The target is a bacterial toxin of the HicA family, the toxic half of a toxin–antitoxin pair, or addiction module. Its site combines a helix rich in positively charged side chains, the loop leading into it, and neighboring strands.

Target sequence: MTAKELRHILKAKGCVEVRQNGSHLMVRCGNCPTVIPVHAGEDIGPGLLRKIERQLEPCLGKGWLK

The starting binder is an antibody Fv: VH: QVQLVQSGAEVKKPGASVKVSCKASGYTFTDSDIHWVRQAPGQGLEWMGYILIKVGLTKYHQNFKDRVTMTRDTSISTAYMELSRLRSDDTAVYYCARGSPDDDDNYQLAYWGQGTTVTVSS VL: DIVMSQSPSSLSASVGDRVTITCKSSQSLSIEGMNVTFLAWYQQKPGKSPKLLIYWASNRASGVPDRFSGSGSGTDFTLTISSLQPEDFATYYCQQDAYVTTFGQGTKLEIK

Computed backbone of the complex, before any changes:
Amino acid sequence: MTAKELRHILKAKGCVEVRQNGSHLMVRCGNCPTVIPVHAGEDIGPGLLRKIERQLEPCLGKGWLK
Amino acid sequence: QVQLVQSGAEVKKPGASVKVSCKASGYTFTDSDIHWVRQAPGQGLEWMGYILIKVGLTKYHQNFKDRVTMTRDTSISTAYMELSRLRSDDTAVYYCARGSPDDDDNYQLAYWGQGTTVTVSS
Amino acid sequence: DIVMSQSPSSLSASVGDRVTITCKSSQSLSIEGMNVTFLAWYQQKPGKSPKLLIYWASNRASGVPDRFSGSGSGTDFTLTISSLQPEDFATYYCQQDAYVTTFGQGTKLEIK
């Protein structure tokens, strides 16, 4: 999954892109924060994607990405 | 117990296709993703891609994206990897692997199929 | 792709030896805000599937003997076998999954 694809999904779910620090984009879904690496078009790996999914579960619901 | 059981060995000619199956048991198949990893004789592990079982979304490594198709049939808890336009350097053992244990927030390839040997020769 | 470089490519050691295998990634595998490092180690014996040993750089997987330990952060990682046993003859791979999954080229461990 690309950062662009994930950002699109999160925007559709009402999440807000808070700020970008270097290659890391901070995103907030209600009170749940996460970080997306965005520069150079890097694909998000399955391990990182799982951590993002888990960080946002309290606000987006269990299995929100699946 | 979690098990991944793969289809048997295949011998193919250059230009043909192969479809390897991976039958899962011991967990809820739709709550996982299946990765495909190959290993040529005497060589290291090469990641090919994965499929998100619930939605059927695939991600392929750039080296395979023009030739690989990953699918699943949730009614029989089976994932498939099809590789087309085979050439001799596709000779390898092909593994399926399940990411993360159930109910765990870590992601790891903890469960592997037994491997499927594909030989491509004239 | 993220390059994972292992050292050495092969080694021979005796039962009871302490063995260290290293892995270096071309980019940091520690992501701000994640509290984990996306690095795993696998053992593969001839003719067998890979077996997960270590995840998140330092956590032993279920059923893995205490003699196996992992350490490191950022780009530099080690797998240590504190007292080598005959059954530890295998090839060892590091793997990252912060980005598109890649494996190291492997380290073949031979028992003298």
């Amino acid at each position: 999954m690309t950062a662009k694809e994930l950002r699109h999904i999160l925007k559709a779910k009402g999440c807000v892109e808070v700020r970008q620090n270097g290659s890391h984009l901070m995103v907030r879904c209600g009170n749940c924060p996460t970080v997306i690496p965005v520069h150079a078009g890097e694909d998000i790996g399955p391990g990182l994607l799982r951590k993002i999914e888990r960080q946002l579960e309290p606000c987006l619901g269990k299995g929100w990405l699946k | 117990q979690v098990q991944l059981v793969q289809s048997g060995a295949e011998v193919k000619k250059p230009g043909a296709s192969v479809k390897v199956s991976c039958k899962a048991s011991g967990y809820t198949f739709t709550d996982s993703d299946i990765h495909w990893v190959r290993q040529a004789p005497g060589q290291g592990l090469e990641w090919m891609g994965y499929i998100l079982i619930k939605v059927g979304l695939t991600k392929y490594h750039q080296n395979f994206k023009d030739r690989v198709t990953m699918t699943r049939d949730t009614s029989i808890s089976t994932a498939y990897m099809e590789l087309s336009r085979l050439r001799s350097d596709d000779t390898a053992v092909y593994y399926c692997a399940r990411g993360s244990p159930d109910d765990d927030d870590n992601y790891q390839l903890a469960y592997w199929g037994q491997g499927t040997t594909v030989t491509v020769s004239s | 792709d993220i390059v994972m470089s292992q050292s050495p490519s092969s080694l021979s050691a005796s039962v009871g030896d302490r063995v260290t295998i290293t892995c270096k990634s071309s980019q940091s595998l520690s992501i701000e805000g994640m509290n984990v490092t996306f690095l795993a180690w696998y053992q593969q014996k001839p003719g067998k599937s890979p077996k997960l040993l270590i995840y998140w750089a330092s956590n032993r997987a279920s059923g893995v003997p205490d003699r196996f330990s992992g350490s490191g952060s950022g780009t530099d990682f080690t797998l240590t076998i504190s007292s080598l046993q005959p059954e530890d003859f295998a090839t060892y791979y590091c793997q990252q999954d912060a980005y598109v999954t890649t494996f190291g080229q492997g380290t073949k461990l031979e028992i003298k």

Binder residues are marked HC for the heavy chain or LC for the light chain, numbered sequentially along each, and unmarked residues belong to the target. All structures and binding effects here are computed, and none has been measured. Each trial makes one or more swaps in the current lead, the best design so far.

## Trial 1: HC Asp31

HC Asp31 only grazes the target's Lys66. How does binding shift, if at all, with serine in its place? Predicted binding holds level, so the starting design remains the current lead.

The serine finds no steady partner, which suggests a peripheral position. Elsewhere, LC Met34 loses contact with Val35.

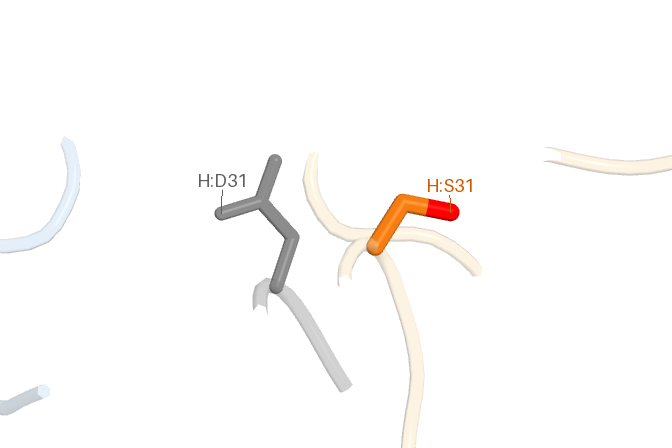
Serine in place of HC Asp31, with the old side chain gray and the new one orange; target residues, blue in other close-ups, are too distant to appear. Only one of the repeated predictions is pictured each time, with dashes for its possible hydrogen bonds; the discussion ignores those that don't recur across predictions.

## Trial 2: HC Tyr107

HC Tyr107 rests against Pro46, Gly47 and Arg50 on the target's helix. True or false: isoleucine in its place weakens binding? False; predicted binding barely moves, and the tyrosine stays.

Isoleucine makes no lasting contact and HC Asp105 leaves Arg54, while LC Glu32 gains a backbone hydrogen bond to His24. That bond may compensate, or the ring may contribute less than its contacts suggest.

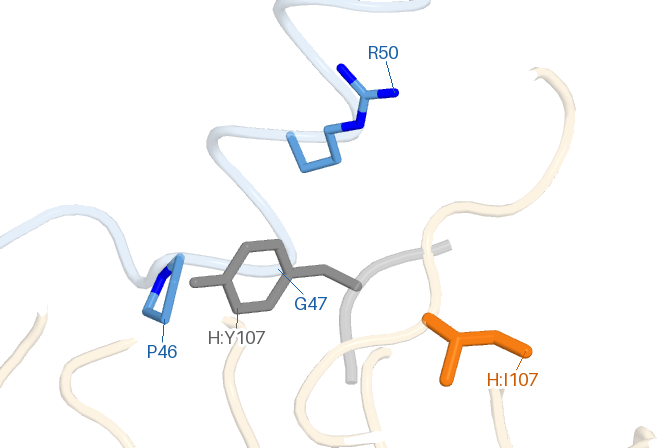
Isoleucine in place of HC Tyr107, beside target Pro46, Gly47 and Arg50.

## Trial 3: HC Pro101

HC Pro101, in the third heavy-chain binding loop, has no steady target contact. Glycine in its place: keep or toss? Keep; predicted binding improves, and this becomes the current lead.

The glycine just brushes Arg50, and HC Asp105 stops resting on Arg54. These contacts hardly explain the gain, but removing proline's rigid ring may let this acidic loop settle better against the basic helix.

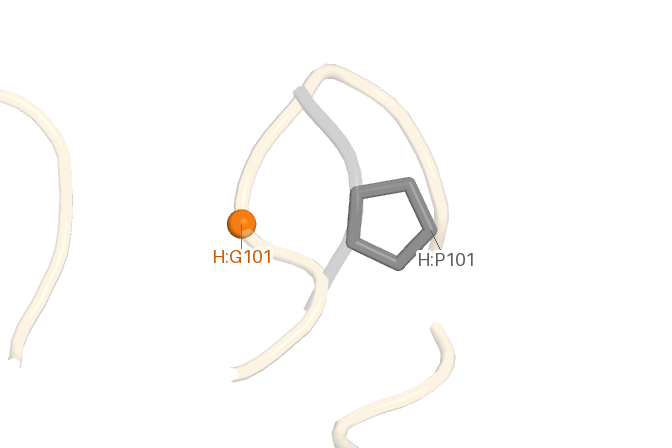
Glycine in place of HC Pro101, with the old binder overlaid on the new pose and no target residue near enough to draw.

## Trial 4: HC Asp104 and HC Tyr107

HC Asp104 makes a backbone hydrogen bond to Arg50, while HC Tyr107 covers Pro46, Gly47 and Arg50. What happens with alanine in place of the aspartate and aspartate in place of the tyrosine? Modeled binding falls, and both swaps are dropped.

HC Ala104 makes backbone hydrogen bonds to Arg50 and Arg54, HC Asp107 touches Pro46 and Arg50 but not Gly47, and HC Lys54 meets Lys66. Relocating a charge while shrinking both side chains may spoil the fit, though neither swap can be blamed alone.

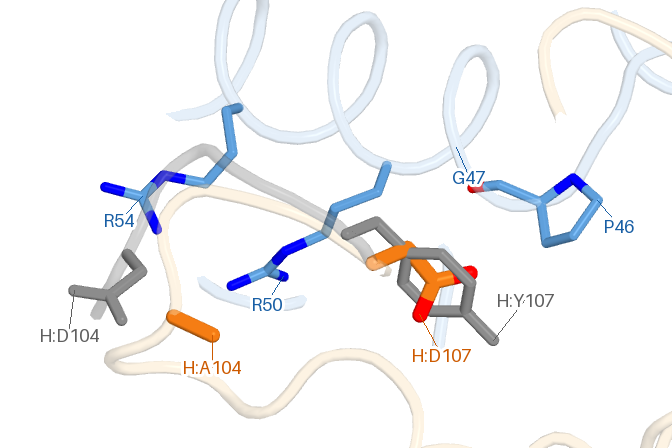
Alanine in place of HC Asp104 and aspartate in place of HC Tyr107, with target Pro46, Gly47, Arg50 and Arg54.

## Trial 5: LC Ile31

LC Ile31, in the first light-chain binding loop, skims His24, Val35 and Leu48. Is it true that phenylalanine in its place weakens binding? No, binding is predicted to strengthen, and the swap joins the current lead.

The ring settles against His24, Pro37 and Leu48, and LC Tyr99 picks up His39. A larger, flat side chain probably fills a mostly nonpolar patch between strands and helix that isoleucine scarcely reaches.

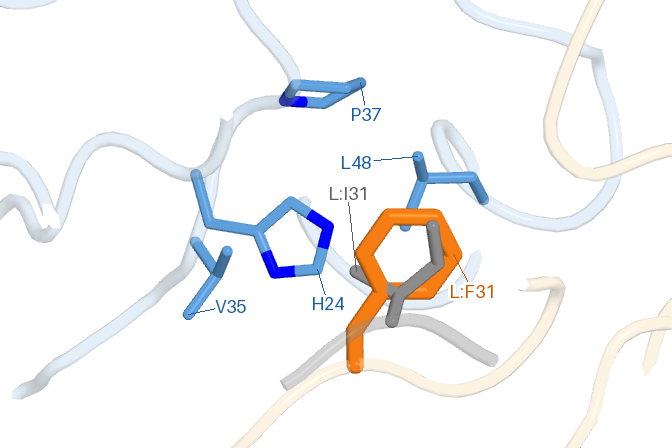
Phenylalanine in place of LC Ile31, among target His24, Val35, Pro37 and Leu48.

## Trial 6: LC Ala98

LC Ala98, in the third light-chain binding loop, hydrogen-bonds to Gly45, backbone to backbone. Is tyrosine in its place worth keeping? No; predicted binding is far worse.

The modeled complex is too uncertain to read new contacts from. One plausible cause is that such closely paired backbones leave no room for a bulky ring.

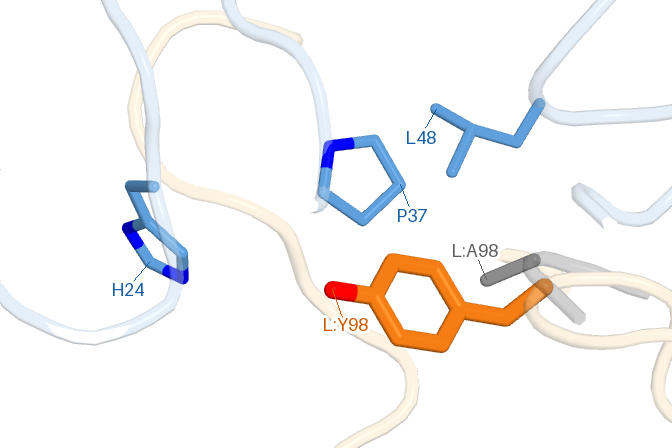
Tyrosine in place of LC Ala98, drawn with target His24, Pro37 and Leu48.

## Trial 7: HC Asp102

HC Asp102 forms a backbone hydrogen bond to Arg50. Which way, if any, does binding move with tryptophan in its place? It moves down in the prediction, so the aspartate stays.

Tryptophan makes backbone hydrogen bonds to Arg50 and Arg54 and leans on Lys62. Those contacts probably cannot repay the loss of a negative charge amid so many positive ones.

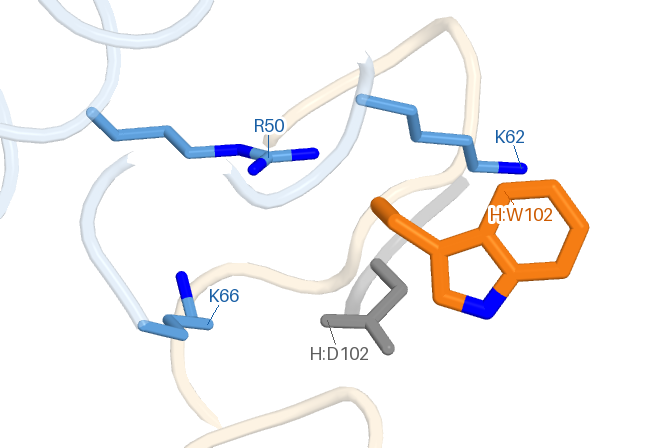
Tryptophan in place of HC Asp102, near target Arg50, Lys62 and Lys66.

## Trial 8: LC Gly33

LC Gly33 has a backbone hydrogen bond to Gln55. True or false: isoleucine in its place makes a weaker binder? True, as modeled, and the swap is discarded.

Isoleucine reaches Met26 and Val35 but gives up the Gln55 bond, and HC Lys59 no longer nestles against Asp43. The loop may need a turn that glycine makes easily and a branched residue resists.

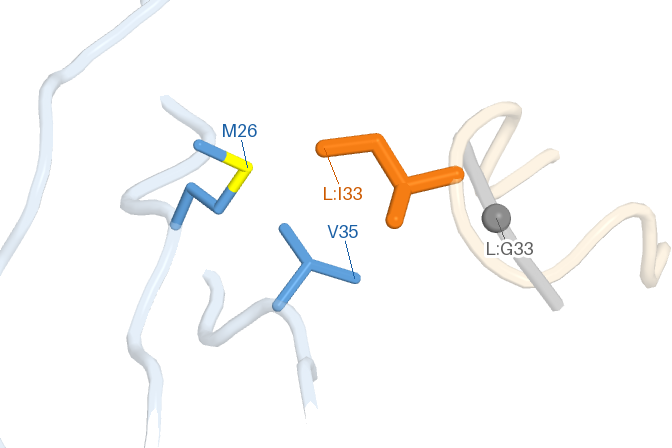
Isoleucine in place of LC Gly33, beside target Met26 and Val35.

## Trial 9: LC Val36

LC Val36 sits against Lys51 on the helix. Tyrosine in its place: keep or toss? Toss; computed binding drops sharply.

Tyrosine still touches Lys51 and adds a hydrogen bond to it, while LC Tyr99 loses Pro37. The contacts don't explain so large a drop, though the ring may crowd a snug spot.

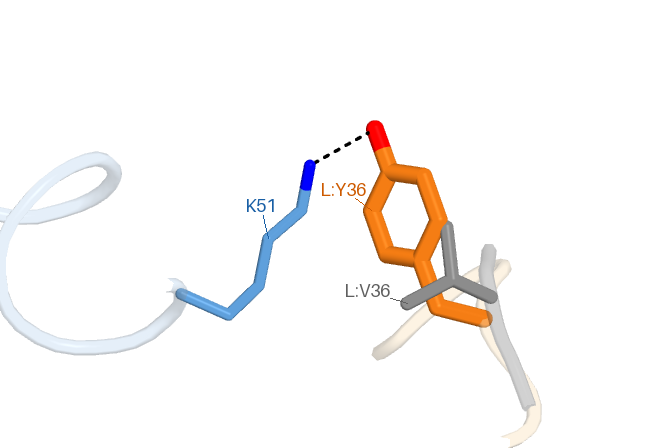
Tyrosine in place of LC Val36, next to target Lys51.

## Trial 10: HC Asp104 and HC Tyr107

HC Asp104 still has its backbone bond to Arg50, and HC Tyr107 still covers Pro46, Gly47 and Arg50. How does binding respond to tyrosine in place of the aspartate and isoleucine in place of the tyrosine? It is predicted to weaken, so neither is carried forward.

HC Tyr104 makes its backbone bond to Arg54 instead, and HC Ile107 has no steady contact. HC Asn106 now touches and hydrogen-bonds to Arg50, while HC Gln108 bonds to Pro46's backbone. Isoleucine alone is tolerated in trial 2, which points to the new tyrosine or the combination, although that trial uses an earlier lead.

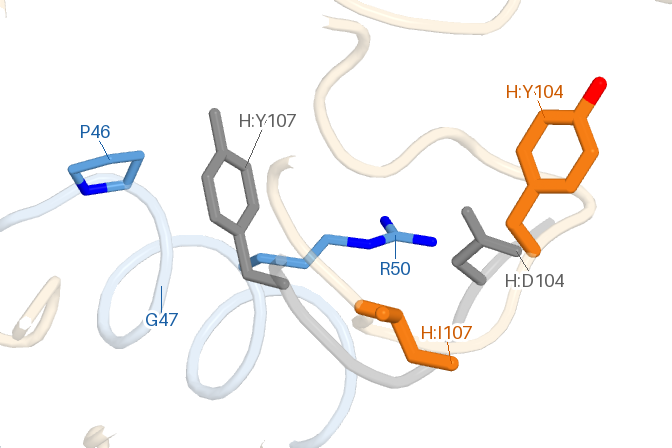
Tyrosine in place of HC Asp104 and isoleucine in place of HC Tyr107, with target Pro46, Gly47 and Arg50.

## Trial 11: HC Ser100 and LC Thr101

HC Ser100 has no stable target contact, and LC Thr101 only brushes Pro46. Do asparagine in place of the serine and valine in place of the threonine weaken binding? No, predicted binding improves, and both enter the current lead.

Valine presses against Pro46 as LC Asp97 loses that contact, and the asparagine finds no steady partner. Trading threonine's hydroxyl for a methyl plausibly suits proline's nonpolar ring, but neither swap is tested alone.

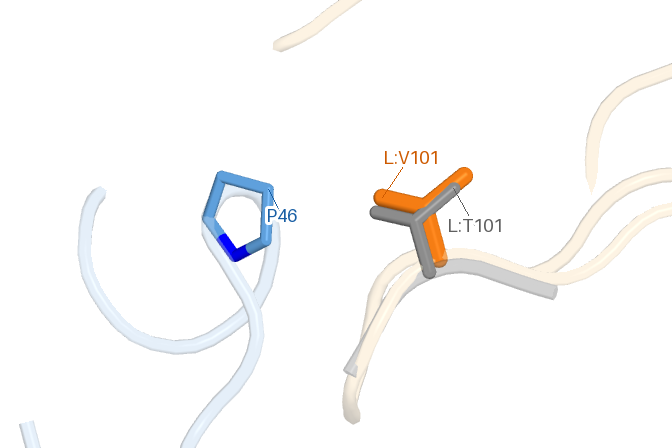
Valine in place of LC Thr101, beside target Pro46.

## Trial 12: HC Asp31

In the current lead, HC Asp31 has no steady target contact. Serine in its place: keep or toss this time? Either would do, since predicted binding is about the same, and the aspartate stays.

Serine also fails to engage, again suggesting a position outside the working interface.

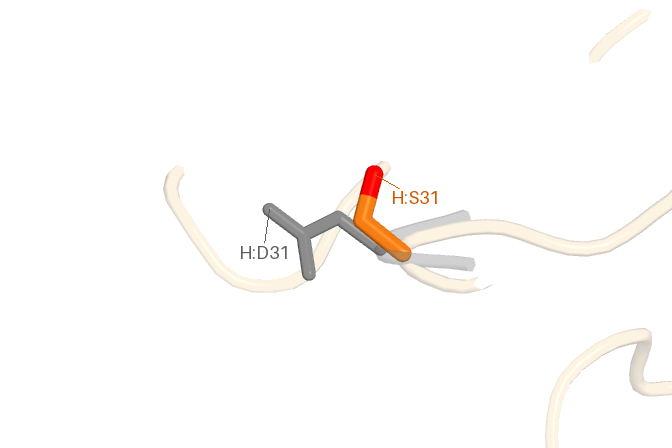
Serine in place of HC Asp31, with no target residue close enough to show.

## Trial 13: LC Glu32

LC Glu32 forms a salt bridge with Arg19, hydrogen-bonds to Asn21 and touches Met26. Does binding shift with proline in its place? Hardly at all in the model, so the glutamate remains.

Proline lies against His24 and Val35 instead. This new packing may roughly balance the lost polar bonds.

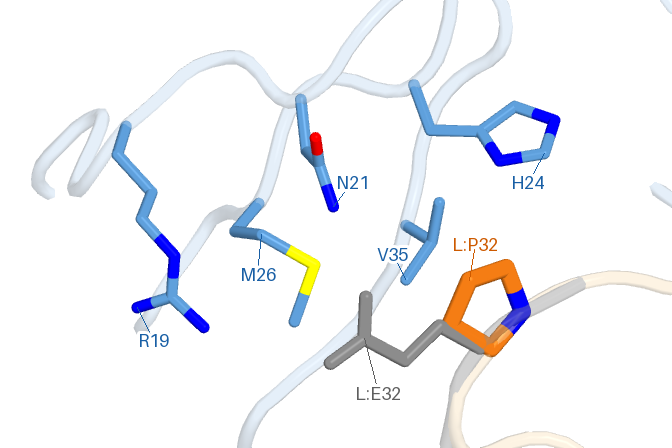
Proline in place of LC Glu32, with target Arg19, Asn21, His24, Met26 and Val35.

## Trial 14: HC Asn106

HC Asn106 has no consistent partner on the target. True or false: tyrosine in its place weakens binding? False; the prediction is about level, and the current lead stands.

The ring finds no partner either, which probably explains why its bulk is tolerated. HC Gly101 loses a backbone bond to Arg50 at little apparent cost.

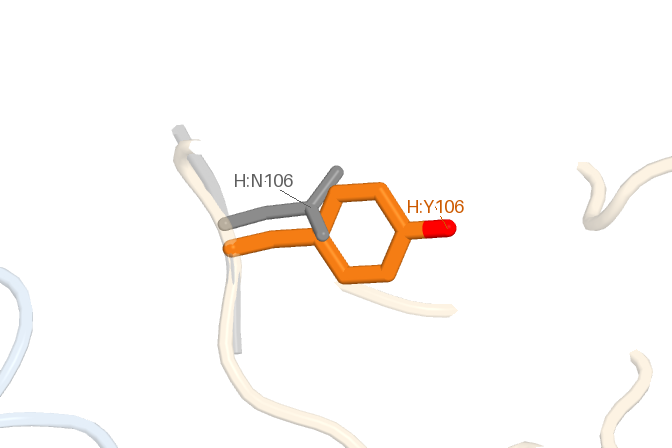
Tyrosine in place of HC Asn106, with no target residue within drawing range.

## Trial 15: LC Met34

LC Met34 lies along Leu48, Lys51 and Gln55. Is phenylalanine in its place one to keep? No; predicted binding worsens.

The ring retains those contacts and adds Ile52, but HC Asp104 loses its backbone bond to Arg50, and HC Tyr107 leaves Pro46 and Gly47. A rigid ring may nudge the helix away from the heavy chain, where flexible methionine can adapt.

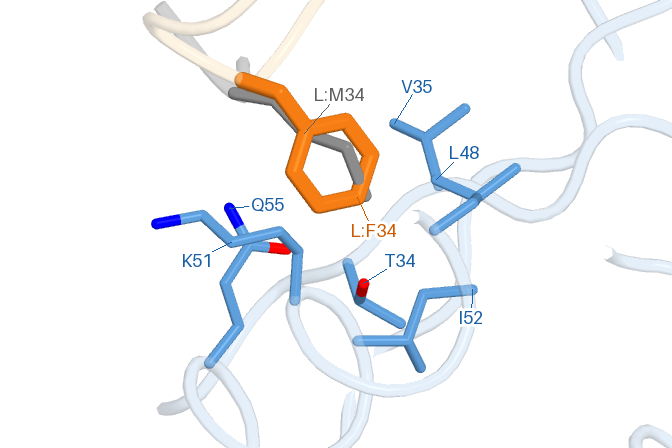
Phenylalanine in place of LC Met34, with target residues including Leu48, Lys51, Ile52 and Gln55.

## Trial 16: HC Asp103

HC Asp103 makes glancing contact with Arg50 and Arg54. How does binding change with glutamate in its place? The computed binding is much the same, and the swap is not adopted.

Glutamate grazes the same arginines, and LC Asp97 regains Pro46. With the charge preserved, extra length seems to matter little.

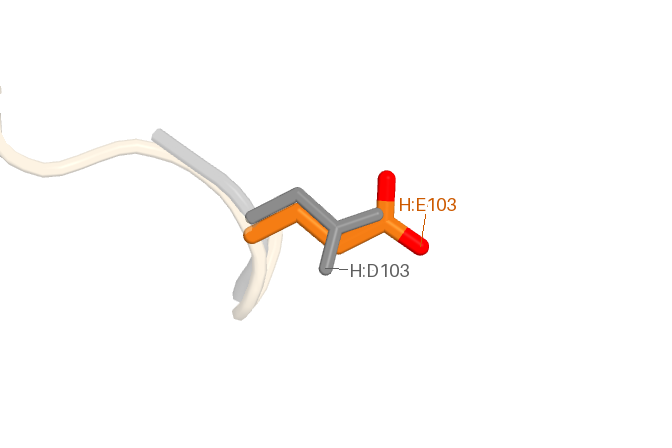
Glutamate in place of HC Asp103, with no target residue near enough to include.

## The resulting design

The best design comes from trial 11: VH: QVQLVQSGAEVKKPGASVKVSCKASGYTFTDSDIHWVRQAPGQGLEWMGYILIKVGLTKYHQNFKDRVTMTRDTSISTAYMELSRLRSDDTAVYYCARGNGDDDDNYQLAYWGQGTTVTVSS VL: DIVMSQSPSSLSASVGDRVTITCKSSQSLSFEGMNVTFLAWYQQKPGKSPKLLIYWASNRASGVPDRFSGSGSGTDFTLTISSLQPEDFATYYCQQDAYVVTFGQGTKLEIK

It carries glycine in place of HC Pro101, asparagine in place of HC Ser100, phenylalanine in place of LC Ile31 and valine in place of LC Thr101. It is predicted to bind far better than the start, with moderate confidence in the modeled interface.

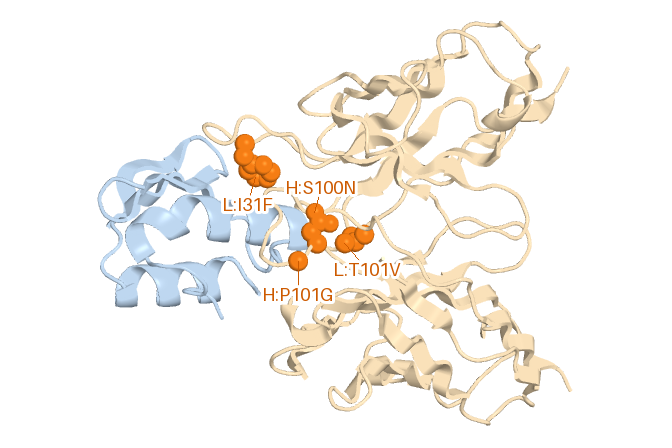
The final complex, with the target pale blue, the binder pale orange and side chains that differ from the start as orange spheres.

## What this target wants

On the light chain, the predictions favor nonpolar side chains sized to their sites: an aromatic ring at LC 31 against His24, Pro37 and Leu48, flexible methionine at LC 34, and compact valine at LC 36. Valine at LC 101, over Pro46, is favored together with HC Asn100. LC Phe38 lies against the helix, while LC Gly33, LC Asp97 and LC Ala98 supply backbone hydrogen bonds.

On the heavy chain, they favor an acidic loop with glycine at HC 101 facing Arg50 and Arg54. In the final model, HC Asp102 pairs with Lys66 and HC Asp105 with Arg54, while HC Lys59, on another loop, pairs with Asp43.

The predictions argue against extra bulk at LC 33, 34, 36 and 98, and every trial that removes the aspartate at HC 102 or 104 fares worse, though the latter is never changed alone. Avoid gaining a local contact at the expense of charge matching or fit across the rest of the interface.